A minibinder against a TonB family protein

A tryptophan, set between an arginine and an alanine at the end of an exposed strand, was the landmark of this site on a TonB family protein from Pseudomonadota. A short helix and several loops lay beside it. The structures were generated by models and the binding effects predicted from those interfaces, so nothing here was measured.

The target sequence: MLSIGLALVAVGQDPQVLNGVIVRPQWVATPTAEQMMPESIRRPEGTDHLPYGEVQLRCVVQAEGRLDECRIVTLSTAYPELGEAALDAARYFRHAPRLENGPPAAGLGVLLKLRWASPAD

The starting minibinder, 89 residues long: SEEEFEIEIKMKKERVGGKTVFVVRAAIKDEKGDLVEEFEIVFPVPEEEEEEEEEEDEEEIIRRVWRFVEEVLEEEARKYRRRKKEEEQ

This is the structural model for those sequences.
Amino acid sequence: MLSIGLALVAVGQDPQVLNGVIVRPQWVATPTAEQMMPESIRRPEGTDHLPYGEVQLRCVVQAEGRLDECRIVTLSTAYPELGEAALDAARYFRHAPRLENGPPAAGLGVLLKLRWASPAD
Amino acid sequence: SEEEFEIEIKMKKERVGGKTVFVVRAAIKDEKGDLVEEFEIVFPVPEEEEEEEEEEDEEEIIRRVWRFVEEVLEEEARKYRRRKKEEEQ
């Protein structure tokens, strides 16, 4: 069952990076609920509902696994403050410092999708 | 079998300022194990529902969270299939 693949397995039939972006991120930490809800989006006291929508970020992994150089790729919401909330939340992601089977993650991109639901749904 | 997806979901119930909030990490993977999409989803519970004493109400809230997550994942799977077909052009 294992006679093969000497070349195929070694060649990496399982690419970990595509166009400079990690295909399968390995998160060792992600934001808590409080970290996803900074004051900028906590409701202003008695409003009927909180901001909702989706933000997609592209960030660069740093040497110790922190994310930096984050940019908003898509801001799918009527609430622009979610963009800032997403950028703030990105600080609490930690990637493993290396990819599975070896190379450093530092310098590679990651894509994040962050979504705030409306309870009325 | 060419359009099978794997879905992984982790959900945590947390308290923020006395309010209940669900945080969901959901991932869609294709048949090769490659990540198609991954989401961090925050679902806050309205204060009015938190004051209800019956456990059936909590189960209804959890079911709404699951339905929301399922809708998000189904939509992303449809988008992925469309992108793959266009790439074959």

The binder's third strand paired with the target's strand, E40 making backbone hydrogen bonds to target K113 and R115, and V42 to target R115 and A117. Its first two strands covered the target's helix around A33, and its own helix reached toward target R115 and P119. Each design was made from the best so far, the template, and compared with it. All mutations are in the binder.

The first design, carrying I41L, was predicted to underperform the template in binding. I41, in the middle of the pairing strand, had only grazed target R115. The leucine variant could not be placed reliably on the target, so there were no new contacts to interpret. Isoleucine's beta branching generally suits strands better than leucine does, which may have mattered. I41 stayed.

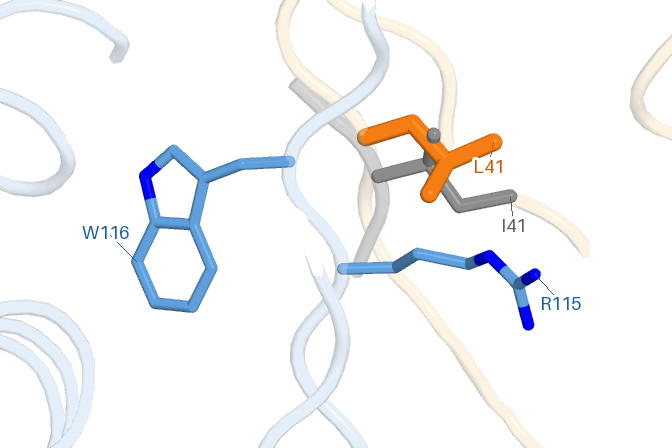
I41L near target R115 and W116, with the variant laid onto the earlier pose, the old side chain gray, the new one orange and target residues blue. Dashes in these pictures mark polar contacts in a single prediction; the description keeps to bonds found in a majority of the models.

After V23G, predicted binding improved greatly. The valine, on the binder's second strand, had rested against target A33, whereas glycine hardly reached it. Binder V21 also left A33, but V42 now met it, V16 reached target M37 and E40 reached target M36. I would infer that the valine had propped the target's helix away, and that removing it let the neighbors settle closer. This design became the template.

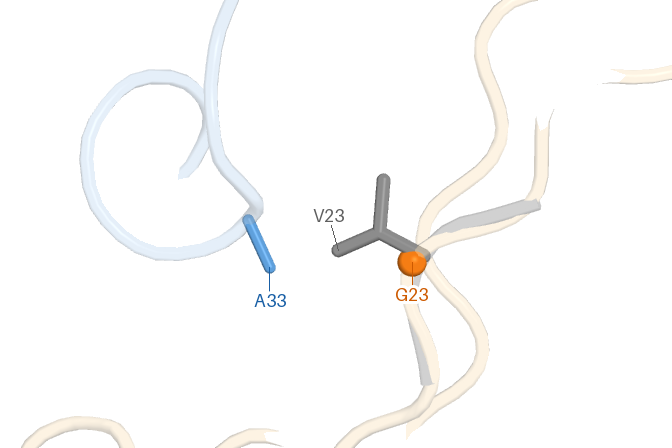
V23G beside target A33.

The V42A variant was judged worse in modelled binding. V42 had sat among target A33, M36, M37 and W116. Alanine kept the backbone hydrogen bonds and still touched M36 and W116, but lost A33 and M37, while binder V21 regained A33. The smaller side chain presumably filled this hydrophobic patch less well in this template. The valine was retained.

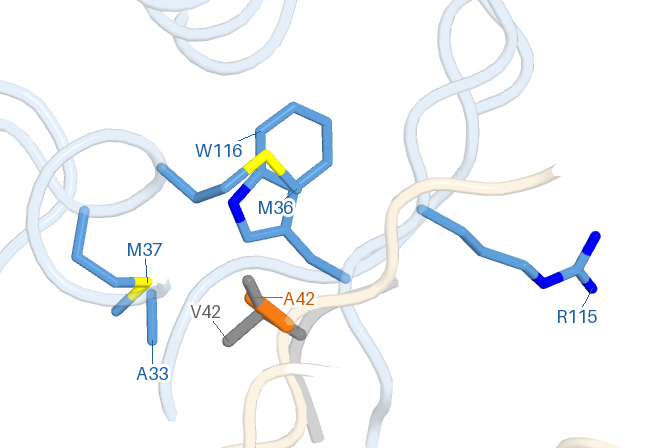
V42A among target A33, M36, M37, R115 and W116.

With K19R/K29Y/D34E in place, the binder was expected to bind better. On the second strand, R19 kept the lysine's contact with target L50 and added a hydrogen bond to the backbone of target T47. Y29 lay against target R24, where K29 had made no lasting contact, while the loop residue E34 gave up the aspartate's salt bridge to that same arginine. Since the mutations arrived together, none can take the credit. All three went into the template.

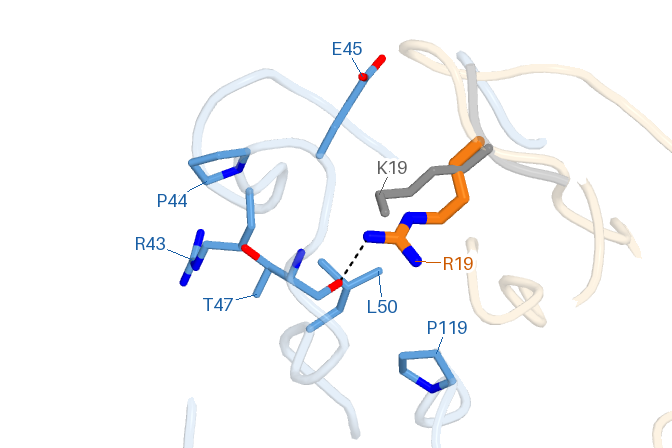
K19R with target R43, P44, E45, T47, L50 and P119.

The design carrying Y29D outperformed that template in the prediction. The tyrosine's contact with target R24 became a salt bridge, giving the arginine an acidic partner again, now from the second strand. That charge pairing is the likely source of the gain, although binder E40 also shifted from target F93 to P31. D29 was carried forward.

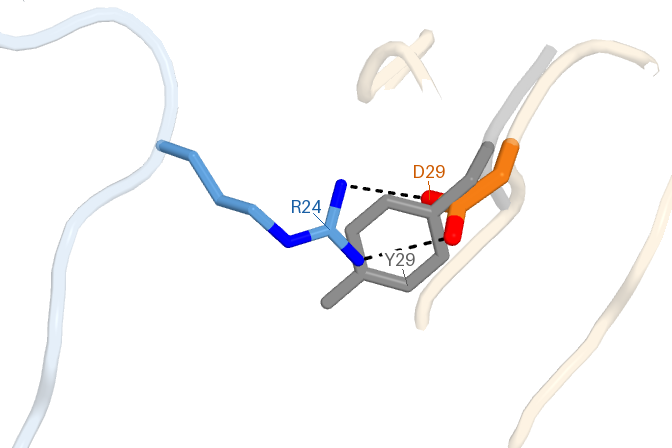
Y29D beside target R24.

When V42A was made again on this newer template, predicted binding remained comparable. Alanine held the backbone hydrogen bonds and touched target M36, but lost A33, M37 and W116, and binder V21 lost target M37 too. The contacts do not explain why the mutation was tolerated this time. The value of the valine's extra bulk apparently depended on its surroundings, and the template kept it.

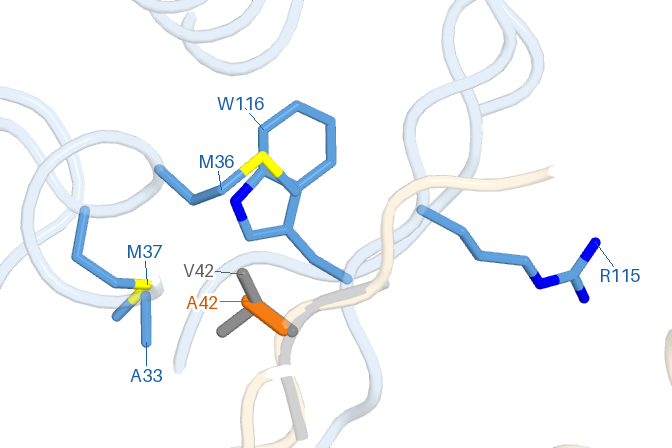
V42A on the newer template, among target A33, M36, M37, R115 and W116.

The E53L variant was judged equivalent in computed binding. Neither glutamate nor leucine at this loop position engaged the target consistently, so exchanging a charge for a hydrophobic group had little to act on. It was not kept.

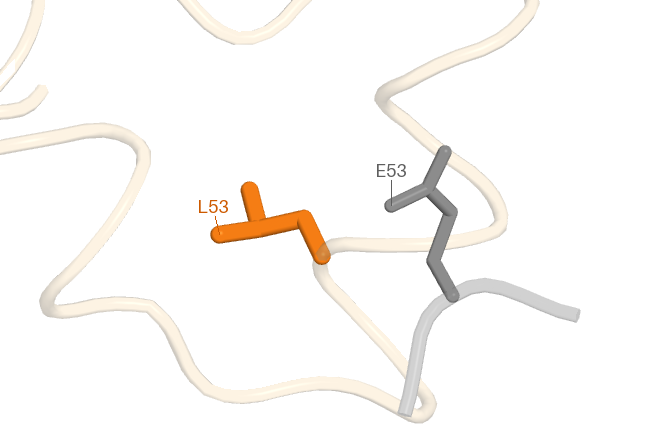
E53L, with the old binder laid onto the new pose and no target residue close enough to draw.

With R25T, the binder was predicted to bind less well. The arginine had stretched from the second strand to lie against target T30, which the shorter threonine only brushed. Binder E40 also lost its hydrogen bond to T30 and its contact with target P31, meeting F93 instead. The long side chain may have helped organize this corner of the interface. R25 stayed.

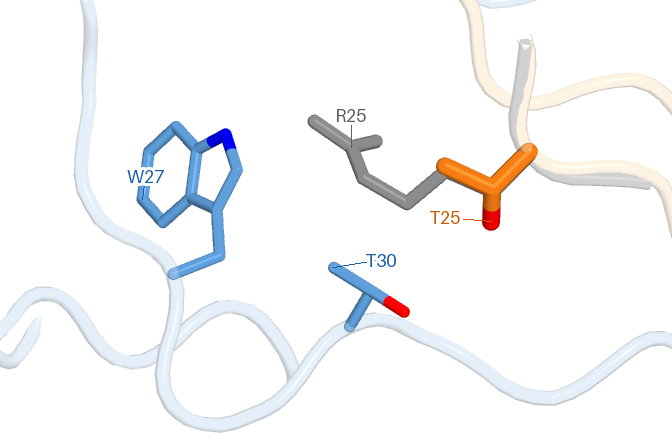
R25T near target W27 and T30.

The design carrying G17Y matched the template in predicted binding. The loop glycine had been at the very fringe of target R42 and E45. Tyrosine made fuller contact with target E34 and R42, while binder E47 lost touch with target E45. Laying a ring against these charged, probably mobile side chains seemed to bring no net benefit, and the glycine remained.

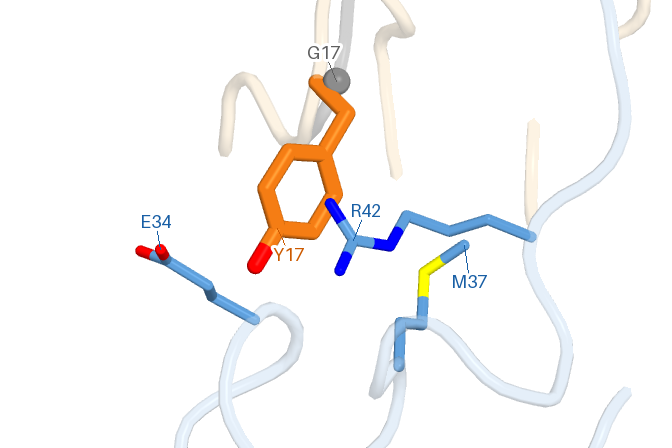
G17Y with target E34, M37 and R42.

After F43M, modelled binding deteriorated sharply. Both side chains touched target A117 from the pairing strand, so that contact alone does not explain the loss. Elsewhere, binder V16 left target A33, and E40 traded target T30 and P31 for F93 and L114. Perhaps the rigid ring had braced the strand in a way flexible methionine could not. F43 was retained.

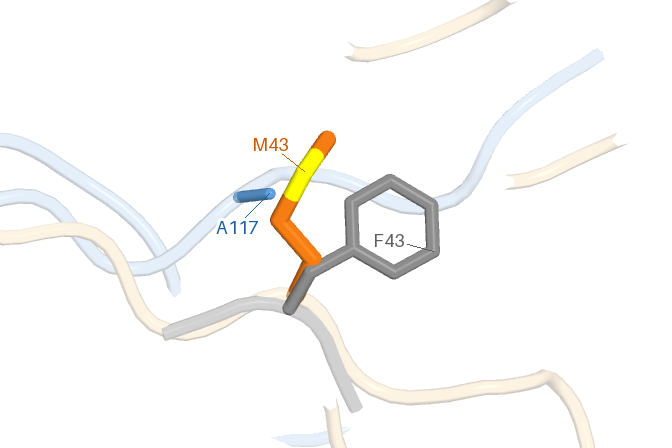
F43M against target A117.

The E40M variant came out equivalent in predicted binding. The glutamate had hydrogen bonded to target T30 and touched P31 and M36. Methionine lost that bond and the P31 contact, but nestled among target T30, M36, F93 and L114 with the backbone pairing intact. Binder R25 lost its contact with target T30, and binder E38 its hydrogen bond to target W27. Hydrophobic burial may have offset the lost polar interactions. The template kept E40.

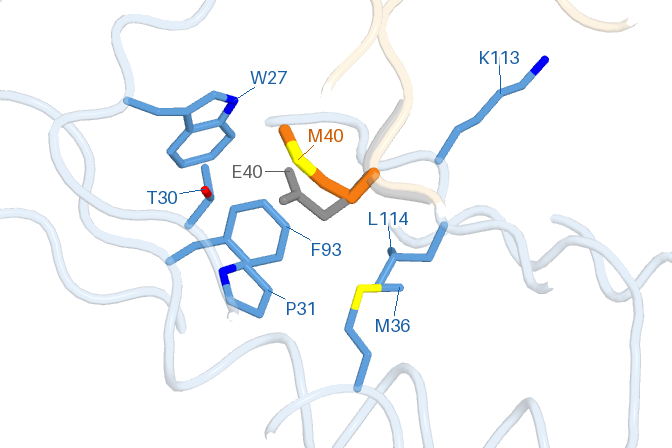
E40M among target W27, T30, P31, M36, F93, K113 and L114.

With L35K, the binder was expected to bind about as well as before. The loop leucine had leaned on target R24. Lysine preserved that contact, touched target V23 and hydrogen bonded to its backbone. However, it placed a positive charge by the arginine, and binder E34 came near target D14, so gains and repulsions may have cancelled. It was not adopted.

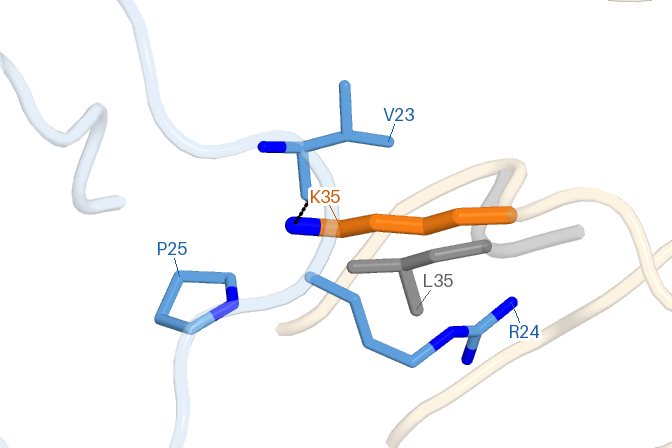
L35K beside target V23, R24 and P25.

The design carrying P46K also matched the template in the prediction. In the loop after the pairing strand, proline had rested on target P119, whereas lysine formed a salt bridge with target D48. Binder V42 lost target A33 and binder E47 lost target E45. A salt bridge at the rim, where water probably competes, seemed worth no more than what it replaced. P46 stayed.

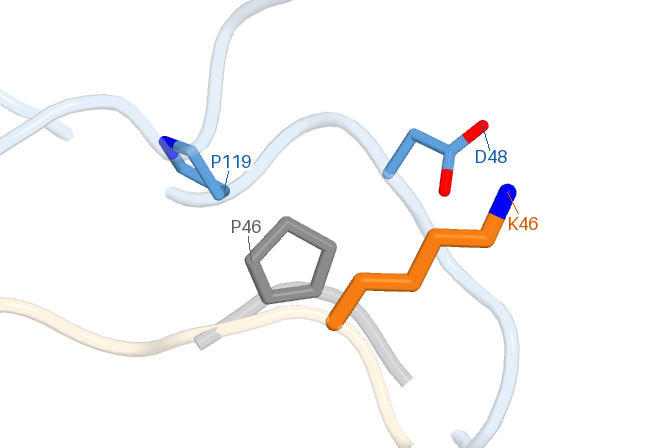
P46K with target D48 and P119.

After E6I/E40V/I41A, predicted binding deteriorated. Position 6, on the first strand, stayed clear of the target. V40 kept the backbone pairing and touched target T30, M36 and F93, but lost the hydrogen bond to T30, while A41 sat more firmly against target R115 than isoleucine had. Farther away, binder V16, P46 and F68 lost target A33, P119 and A117 respectively, although binder R25 and R64 found new backbone hydrogen bonds. The loss cannot be assigned to any one mutation, and none was kept.

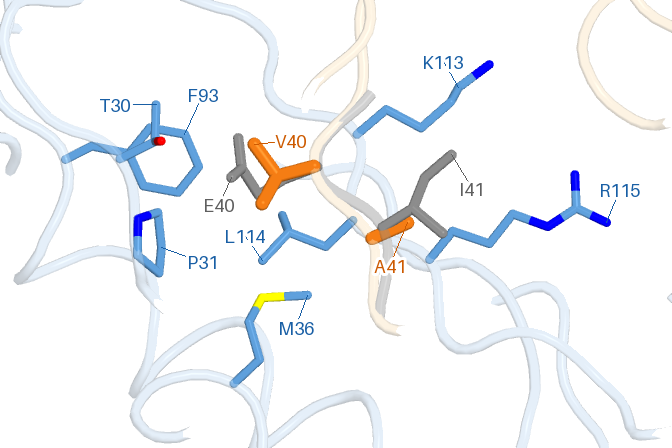
E40V/I41A with target T30, P31, M36, F93, K113, L114 and R115.

The F68Y variant was judged equivalent in modelled binding. From the binder's helix, phenylalanine had covered target R115 and A117. Tyrosine stayed on A117 and hydrogen bonded to R115, which binder F39 now touched as well. Either ring appeared to serve, the new bond perhaps only repaying the cost of taking a hydroxyl out of water. F68 remained.

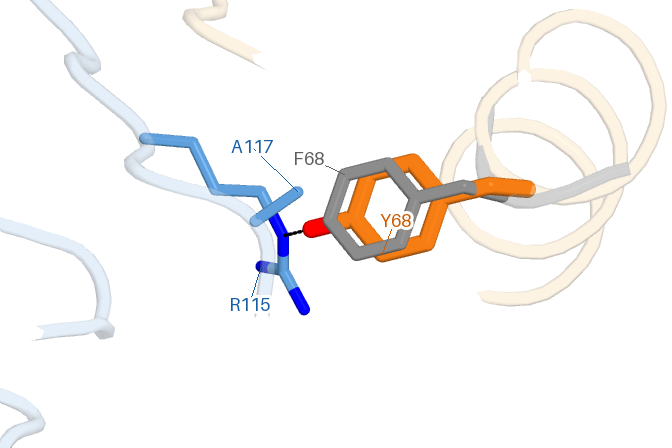
F68Y beside target R115 and A117.

With E38Y, the binder was predicted to bind far worse. The glutamate, early in the pairing strand, had hydrogen bonded to target W27, and tyrosine merely lay against that ring. Binder E40 moved from target P31 toward F93 and L114, V42 lost target A33 and V72 lost target R115, though R25 gained a hydrogen bond to target T30. The bond to W27 had also vanished with E40M at no net cost, so I suspect the ring's bulk unsettled the fit as well. E38 was retained.

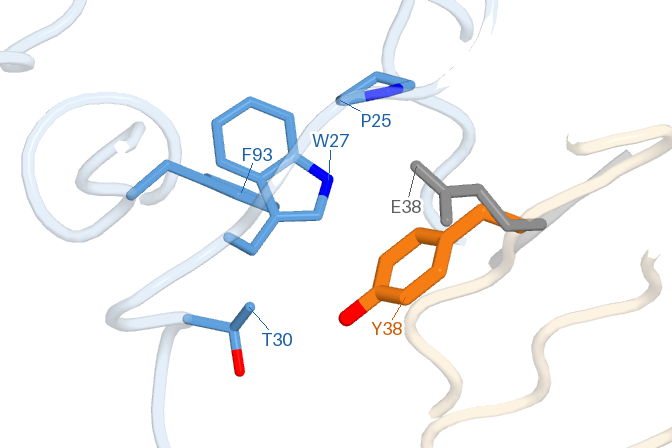
E38Y with target P25, W27, T30 and F93.

The best design overall was the template established by Y29D. It differed from the start by K19R/V23G/K29D/D34E, had a confidently modelled interface and was predicted to bind far better.

The final sequence: SEEEFEIEIKMKKERVGGRTVFGVRAAIDDEKGELVEEFEIVFPVPEEEEEEEEEEDEEEIIRRVWRFVEEVLEEEARKYRRRKKEEEQ

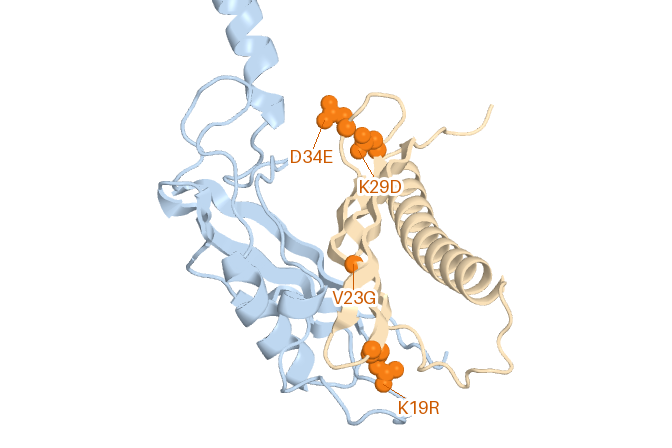
The whole final complex, with the target pale blue, the binder pale orange and the side chains that differ from the start as orange spheres.

For this target, the predictions favor a binder strand that pairs through positions 40 and 42 with the target backbone at K113, R115 and A117. Along that strand they favor glutamate at 38 toward target W27, isoleucine at 41 and phenylalanine at 43 against target A117. Position 40 can take glutamate or methionine, and valine is the safer choice at 42, facing the target's methionines and W116. On the neighboring strand, the models prefer glycine at 23 to leave room for target A33, a long arginine at 25 over target T30 and aspartate at 29 to pair with target R24. Either phenylalanine or tyrosine suits position 68 beside target R115.

The predictions argue against valine at 23, threonine at 25, a bulky ring at 38, leucine at 41 and methionine at 43. New contacts from loop positions 17, 35 and 46 brought no computed advantage, so the fit of the sheet and the charge pairing with target R24 deserve attention first.